# Redesigning a minibinder against an Okeania tetratricopeptide repeat protein

The target was a tetratricopeptide repeat protein from an unclassified Okeania, possibly a single domain of it.

Target sequence: MRRFALYQESLQACDKVLEINPNAYWAWNVRGNVLNSLMRIEEALESYNKSLEIKPDYYYAWNGRCWAFNDLQKYQEALNSCDKAIEIAPNSVWPWNNRGVSLQGLKRYDEALDSFDKAIEIDPNNQKAINNRKELLDNFKQKL

Starting binder sequence: SVEEFKKYIDKEVDELENSDLSNEELIKRAIELAEEVDKFAEDNKEDVSMDANFEMMLATLRVIIMVLKRQ

Predicted structure:
């Protein structure tokens, strides 16, 4: 596929940048994003963690880490990462949405709903947050 | 705006893709441009237009300048 081939080339290119400047925290983060998109989640986490070793307050790597841990169904680690991203950027939609996923995985459903509501408050057109909220509520309807 | 910045970066990437720079100069310029993108992303991380990890940091700075112009 064209998109998969671009991800593989992007990974190779990130590695070249990191050979030259291994302290480029932004390149470690982009590497994490590419690996996560390739479904190489544990390698993605290693890259995000390297980014955060270099720049501990880097919003994008915390958010990426939350995304990766949710994909591994490691929901407490995801929640911790999302809360850090929110601390840095409280009005960013993505960590609120990902926090909702984490809390739902932890079966903390009222808090999950609050997180999805916050994401929708920030961006009322965010289809992912809207769909996640709906799925959460539909699951409760089915169980009642 | 985020859209104006995207256009600026696209133009800069096109110029590097079409340049006669040596590989050493090209990678230096690519890293500098990527650092501009990172600064903009940091300054605008709460903008709702900052979607999909700022579009995978502008498509991995256009696949880091088409894999440094095919080496």

Every structure and binding outcome here is a prediction from a computed model, not a measurement.

## Variant 1

The variant with Met50→Val and Met66→Ile, both in the binder's third helix, showed improved predicted binding over the starting design. Met50 had only grazed the target's Tyr60 and Trp94, whereas Val50 made a backbone hydrogen bond to Trp94. The binder's Thr60 also gained a hydrogen bond to the target's Ser10. Position 66 had no lasting target contact with either side chain, which makes position 50 the more obvious candidate, though the swaps were not separated. This became the working design.

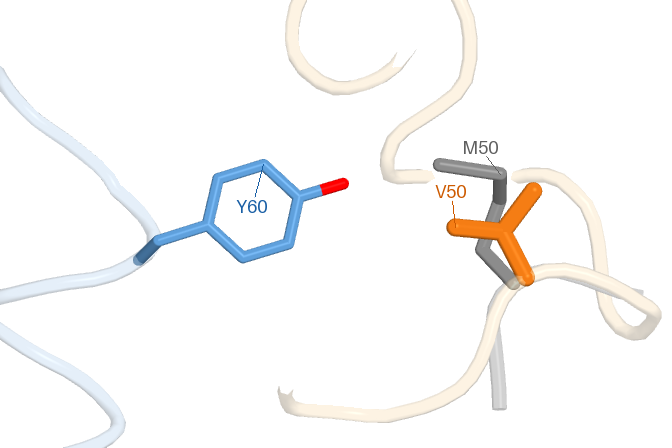
Met50→Val near the target's Tyr60, with the old side chain in gray, the new one in orange and target residues in blue. These views use one predicted model apiece and draw its polar contacts as dashes; the text follows the consensus of the predictions, so the two can differ.

## Variant 2

The bottom line on Glu46→Leu, in the loop between the binder's second and third helices, was much better predicted binding. Glu46 had lain against the target's Ala89, Asn91 and Ser92 and hydrogen-bonded to the Asn91 backbone; leucine kept only the packing against Asn91.

The binder also shifted on the target. Its Lys45 reached the target's Ile88, Val48 made a backbone hydrogen bond to Tyr60, and Val50 met Asn63. In exchange, its Ile27, Asp38 and Lys45 lost packing with the target's Ile20, Tyr58 and Tyr60, respectively. The gain may have come from this reseating more than from leucine's own contact. The swap was carried forward.

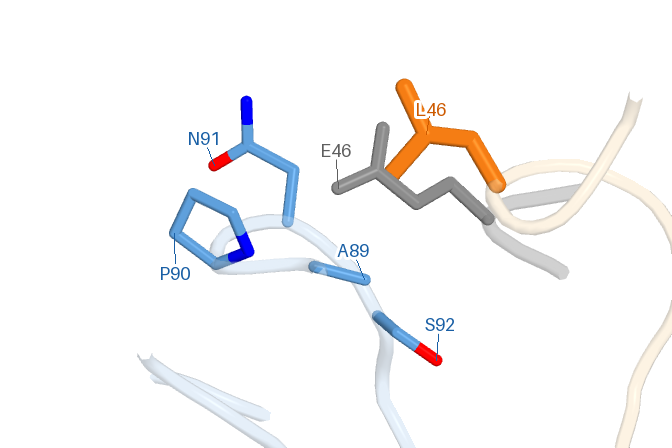
Glu46→Leu beside the target's Ala89, Pro90, Asn91 and Ser92.

## Variant 3

What Lys45→Arg did to predicted binding was leave it essentially as it was. Both side chains at this loop position rested against the target's Tyr59 and Ile88. Each has an aliphatic stem suited to those neighbors, and arginine's guanidinium found no new partner. The working design kept lysine.

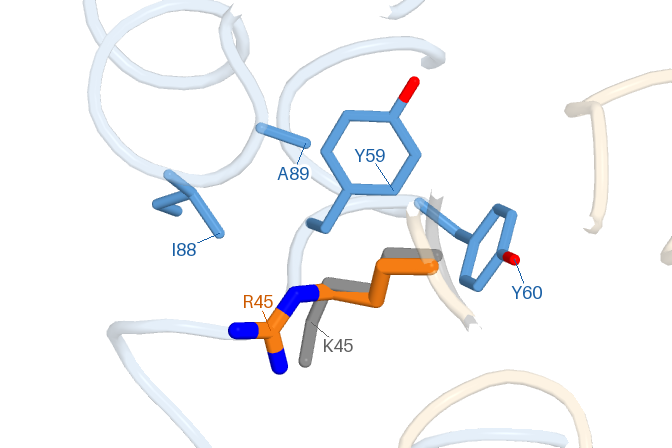
Lys45→Arg with the target's Tyr59, Tyr60, Ile88 and Ala89.

## Variant 4

According to the prediction, the variant with Asp38→Asn, Leu46→Glu, Val50→Met and Asn53→Phe bound better than the working design. Two of these swaps restored starting residues. Glu46 recovered its hydrogen bond to the backbone of the target's Asn91, and Met50 added the target's Trp67 to the Asn63 and Trp94 contacts that valine had made.

On the second helix, Asn38 preserved the hydrogen bonds to the target's Tyr25 and Tyr58, while its packing moved from Tyr25 and Trp26 to Trp26 and Tyr58. The binder's Glu42 gained a hydrogen bond to the target's Tyr25 and a salt bridge with Lys55. On the third helix, Phe53 offered the target's Tyr60 an aromatic ring in place of an amide. Fuller coverage of these aromatic residues plausibly helped, but no single swap could be credited. All four entered the working design.

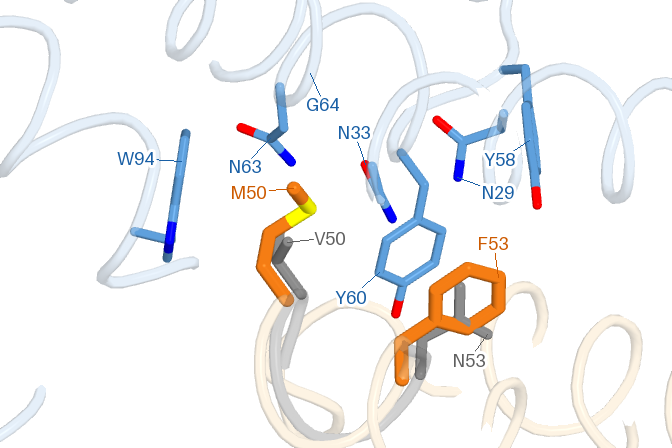
Val50→Met and Asn53→Phe among target residues including Tyr58, Tyr60, Asn63 and Trp94.

## Variant 5

The variant combining Ile31→Val, Ala41→Val, Glu42→Leu and Leu61→Arg was judged likely to bind far less avidly than the working design. The model could not place it reliably, so only the old contacts offered clues. On the second helix, Ile31 had touched the target's Val17, Ala41 had sat against Tyr60 with a backbone hydrogen bond, and Glu42 had bonded to Tyr25 and Lys55. On the third, Leu61 had covered the target's Ala13. Crowding at 41 or a charge buried at 61 could have been responsible. The swaps were dropped.

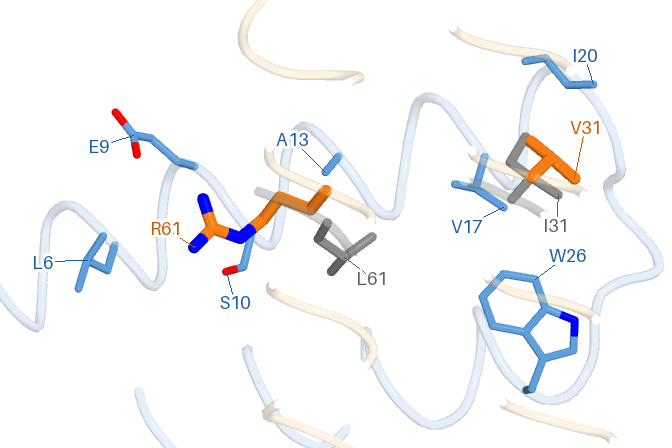
Leu61→Arg and Ile31→Val with target residues including Ser10, Ala13, Val17 and Ile20.

## Variant 6

In the model, the Ile27→Met and Ile64→Leu variant engaged the target about as strongly as the working design did. On the second helix, Met27 settled against the target's Lys16 and Ile20, which isoleucine had only brushed. On the third, Leu64 kept the target's Ala13 but gave up Lys16. The binder's Leu61 and Leu68 picked up contacts, while its Phe54 lost the target's Val30. This looked like an even trade of packing, and the working design stood.

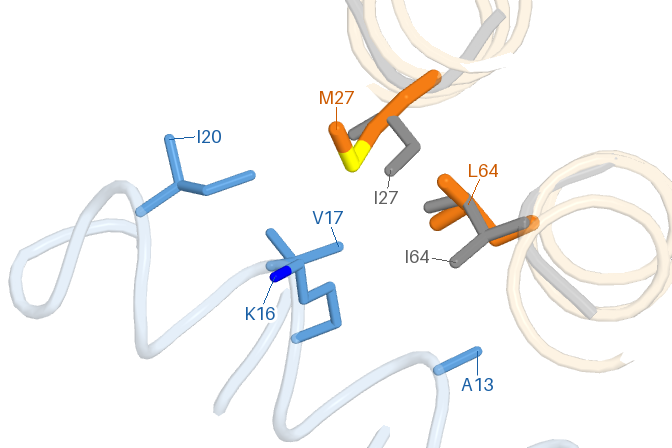
Ile64→Leu and Ile27→Met beside the target's Ala13, Lys16, Val17 and Ile20.

## Variant 7

The Ala34→Trp and Leu61→His variant showed reduced predicted binding. Ala34, on the second helix, had touched only the target's Trp26; tryptophan also reached Cys14, Val17 and Ala27. His61 kept the target's Ala13 and added packing and a hydrogen bond with Ser10. These richer contacts did not explain the decline. A bulky ring may have fitted poorly, or a polar imidazole may have been costly to bury. Neither swap was kept.

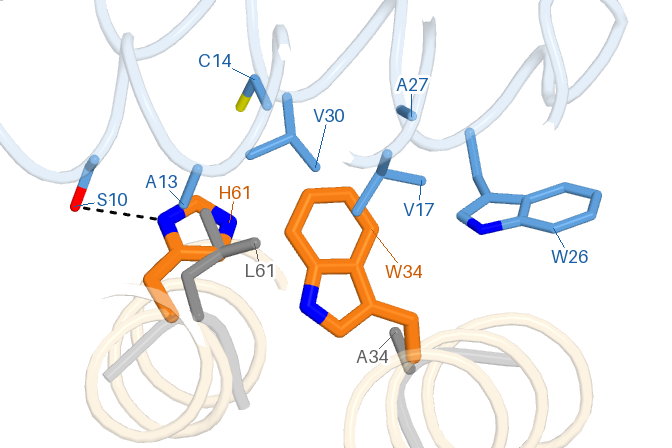
Leu61→His and Ala34→Trp with target residues including Ser10, Ala13, Val17 and Trp26.

## Variant 8

For Asn38→Asp with Met57→Leu, the bottom line was that predicted binding was practically unaffected. Asp38 hydrogen-bonded to the target's Tyr25 and Tyr58 just as the similarly shaped asparagine had. On the third helix, Leu57 took over methionine's nonpolar contacts with the target's Trp26 and Val30. The binder's Glu42 lost its bonds to the target's Tyr25 and Lys55 at no net cost, although new packing by the binder's Phe53 and Leu61 may have compensated. The working design was unchanged.

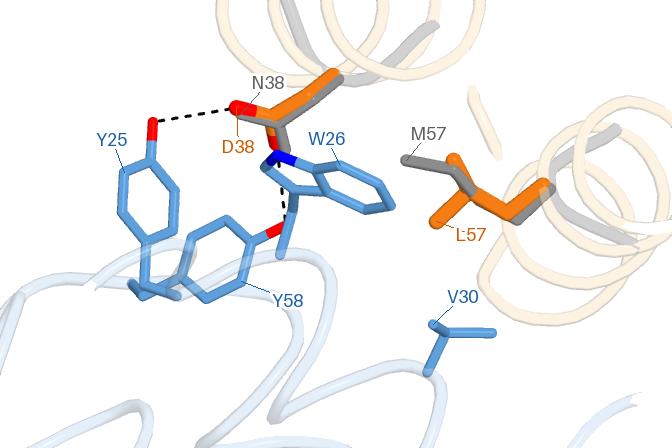
Asn38→Asp and Met57→Leu near the target's Tyr25, Trp26, Val30 and Tyr58.

## Variant 9

Ala34→Thr left predicted binding about where it was. Alanine's packing against the target's Trp26 gave way to a hydrogen bond with the same residue. A hydroxyl must shed water to make such a bond, which may be why it brought no net benefit. Alanine stayed.

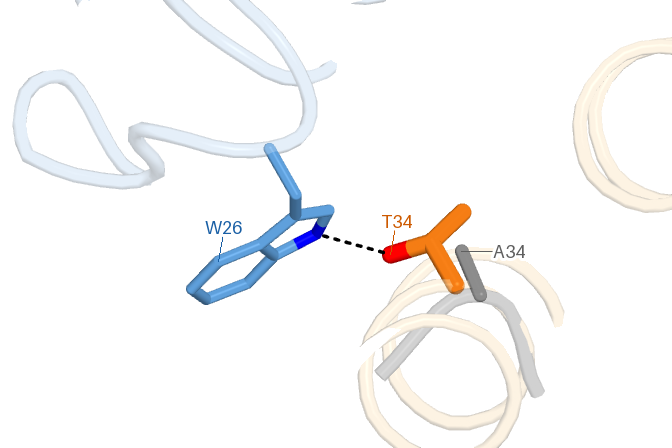
Ala34→Thr next to the target's Trp26.

## Variant 10

With Ala34→Ile, Glu42→Asn, Phe54→Met and Leu61→Lys, the binder was predicted to bind far worse than the working design. Ile34 made only glancing contact with the target's Val17 and Trp26, and the binder's nearby Ile31 lost Val17. Asn42 still touched the target's Tyr58 but bonded to neither Tyr25 nor Lys55.

On the third helix, Met54 retained the target's Val30, Asn33 and Val34 but not Tyr7, which phenylalanine had reached. Lys61 extended from the target's Ala13 to Cys14 and Val30, bringing a charge into nonpolar surroundings. That is a plausible penalty, but it could not be separated from the others. The variant was set aside.

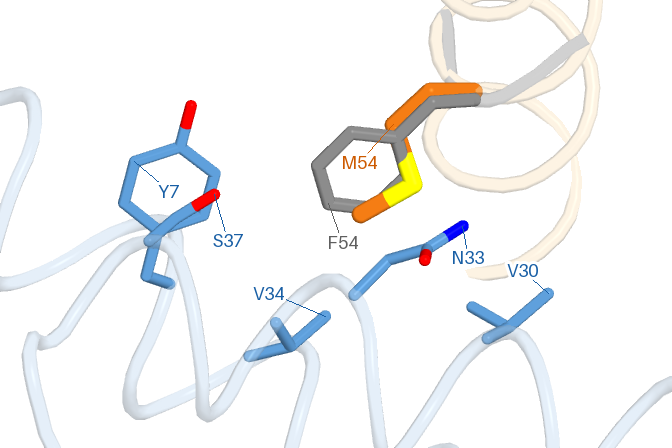
Phe54→Met among the target's Tyr7, Val30, Asn33, Val34 and Ser37.

## Variant 11

The Glu46→Asp variant was expected to bind about as well as the working design. The shorter acid still touched the target's Asn91 but no longer hydrogen-bonded to its backbone, suggesting that this loop-to-loop bond was worth little. Glutamate was retained.

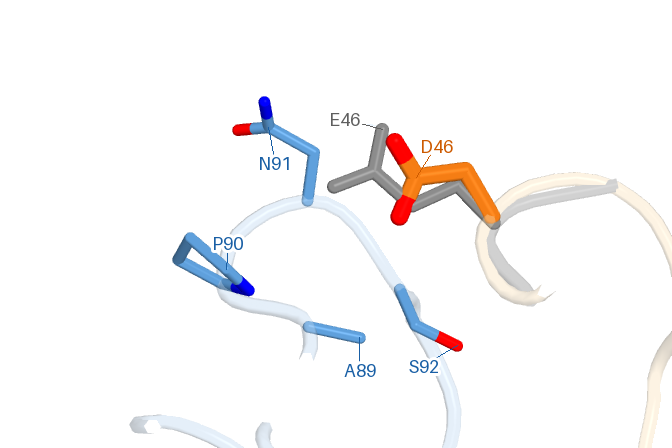
Glu46→Asp beside the target's Ala89, Pro90, Asn91 and Ser92.

## Variant 12

The variant carrying Glu35→Thr, Glu42→Phe, Glu46→Gln and Leu58→Tyr engaged the modeled target far less strongly than the working design did. On the second helix, Thr35 all but lost the target's Trp26, and Phe42 merely leaned on Lys55, without glutamate's salt bridge or its contacts to Tyr25 and Tyr58. Gln46 preserved the hydrogen bond to the target's Asn91 and added Ala89. On the third helix, Tyr58 of the binder pressed against the target's Leu6 and Ser10, where leucine had made only faint contacts. Thinner coverage of Trp26 or the extra aromatic bulk may have hurt. None of the swaps was kept.

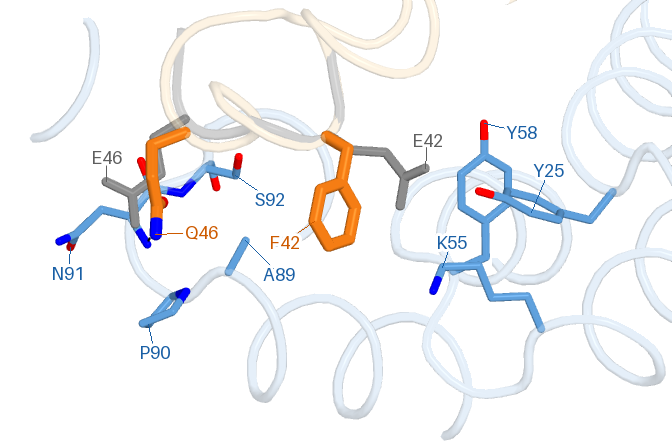
Glu46→Gln and Glu42→Phe with target residues including Tyr25, Lys55, Tyr58 and Asn91.

## Variant 13

The variant with Met57→Tyr, Ile65→Asn, Leu68→Gln and Lys69→Tyr, all on the third helix, showed weaker predicted binding. Tyr57 kept the target's Trp26 and Val30, and Asn65 kept Glu9, but both put polar groups where nonpolar ones had served. Gln68 only skimmed the target's Gln12, on which leucine had rested. Tyr69 traded a salt bridge with the target's Glu9 for a hydrogen bond and packing. Poorer hydrophobic and charge matching may have added up along the helix. The working design stood.

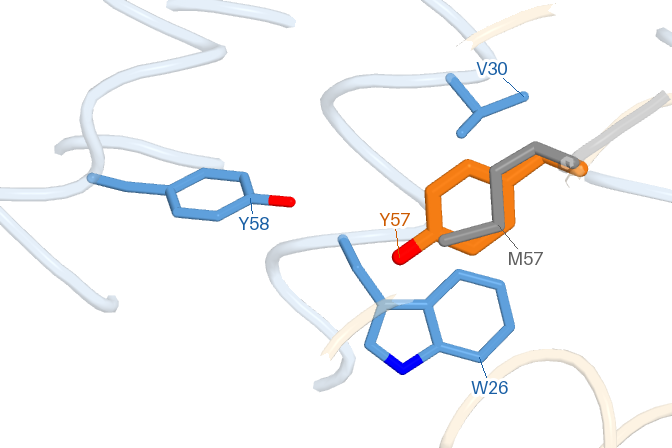
Met57→Tyr near the target's Trp26, Val30 and Tyr58.

## Variant 14

The bottom line on Glu35→Gln, Asn38→Trp, Phe53→Met and Ile64→Trp was much poorer predicted binding. No trustworthy binding arrangement emerged. In the working design, Glu35 had contacted the target's Trp26, Asn38 had hydrogen-bonded to Tyr25 and Tyr58, Phe53 had met Tyr60, and Ile64 had lain against Ala13 and Lys16. Tryptophan may simply have been too large at 38 or 64, though that remained a guess. The variant was discarded.

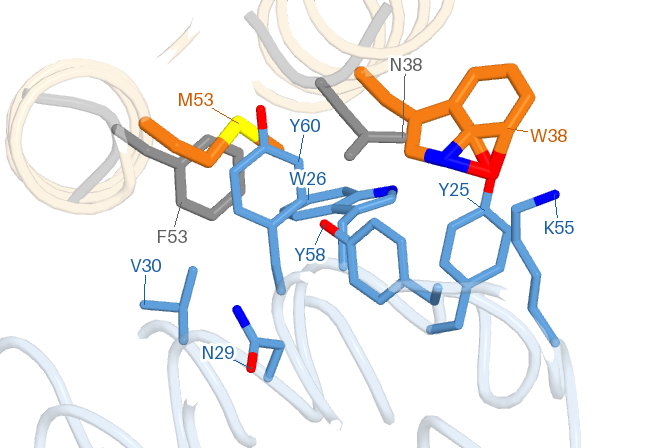
Asn38→Trp and Phe53→Met with target residues including Tyr25, Trp26, Tyr58 and Tyr60.

## Variant 15

What Asn38→Met, Lys45→Met, Phe54→Pro and Ile65→Gln did to predicted binding was weaken it sharply. Met38 touched the target's Tyr25 and Trp26 but lost the tyrosine hydrogen bonds. Pro54 abandoned phenylalanine's whole patch on the target, and proline can also distort a helix. Gln65 stayed against the target's Glu9.

Met45 added packing with the target's Tyr60 and a backbone hydrogen bond to Ser92, yet the binder's Glu42, Val48 and Met50 each lost an interaction. The losses at 38 and 54 seemed the likeliest causes, though neither was isolated. Nothing was carried forward.

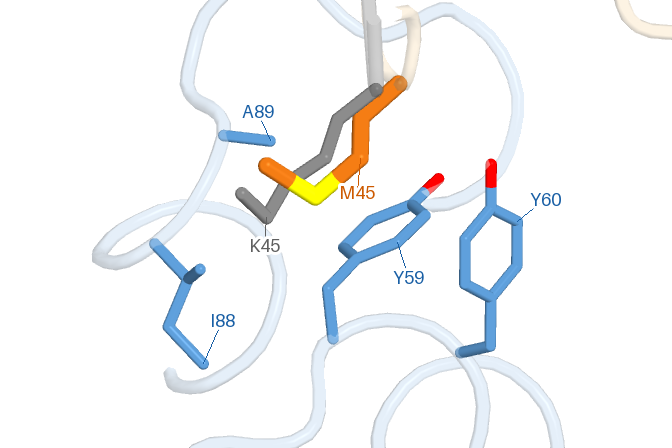
Lys45→Met with the target's Tyr59, Tyr60, Ile88 and Ala89.

## Variant 16

According to the prediction, the Glu42→Asp and Glu46→Asp variant bound much like the working design. Asp42 lost the target's Tyr25, Lys55 and Tyr58 and only brushed Tyr60, while Asp46 again touched Asn91 without the hydrogen bond. Since Glu46→Asp alone had been neutral, Glu42's polar bonds appeared dispensable too. Their loss was therefore unlikely to explain the drops in variants 5, 10 and 12 by itself. Both glutamates stayed.

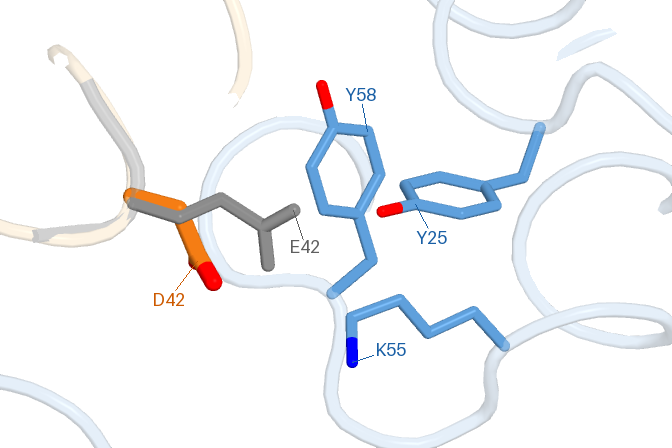
Glu42→Asp near the target's Tyr25, Lys55 and Tyr58.

## Variant 17

The Glu46→Val variant was predicted to bind about as avidly as the working design. Valine kept the contact with the target's Asn91 and gave up the hydrogen bond. With acidic and nonpolar residues both tolerated, leucine's earlier gain probably reflected the shift in that particular background more than a taste for hydrophobic side chains here. The swap was not adopted.

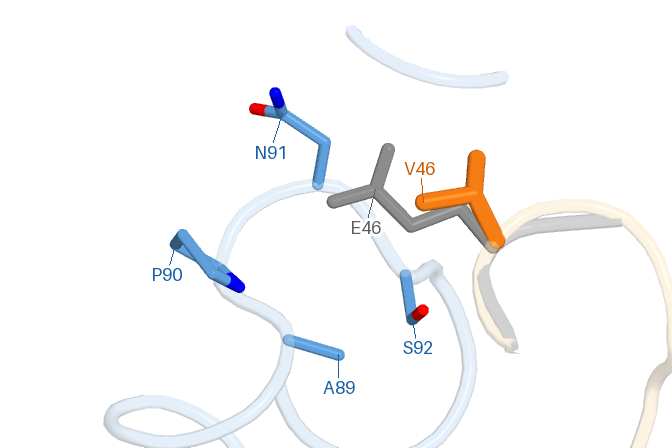
Glu46→Val beside the target's Ala89, Pro90, Asn91 and Ser92.

## The final design

The best design was variant 4, which had a confidently modeled interface and far better predicted binding than the start. Because positions 46 and 50 had reverted, it differed from the start only by Asp38→Asn, Asn53→Phe and Met66→Ile.

Final binder sequence: SVEEFKKYIDKEVDELENSDLSNEELIKRAIELAEEVNKFAEDNKEDVSMDAFFEMMLATLRVIIIVLKRQ

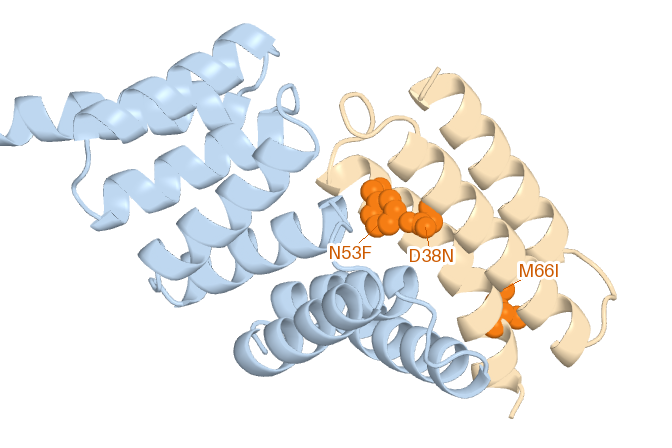
The final complex, with the target in pale blue, the binder in pale orange and side chains that differ from the start as orange spheres.

## What the target wants from a binder

The predictions favored a largely nonpolar third helix: Met50 against the target's Asn63, Trp67 and Trp94, Phe53 against Tyr60, and Phe54 against Tyr7, Val30, Asn33 and Val34. Methionine or leucine suited binder position 57, over the target's Trp26 and Val30. Aliphatic residues at 61, 64, 65 and 68 followed the target's helix from Glu9 to Lys16, and the binder's Lys69 paired with Glu9.

On the second helix, they favored Ile31 against the target's Val17, a small residue at 34 and Glu35 beside Trp26, and Ala41 against Tyr60. Asparagine or aspartate at 38 supplied the hydrogen bonds to the target's Tyr25 and Tyr58. In the loop, Val48 bonded to the target's Tyr60 through the backbone, lysine or arginine served at 45, and position 46 was permissive. The polar bonds from 42 and 46 appeared optional.

The predictions argued against bulk at binder positions 34, 38 and 64, polar or charged residues at 61, a more polar end to the third helix, and giving up Phe54. Each of these warnings came from variants with several swaps, so they mark suspects rather than proven causes.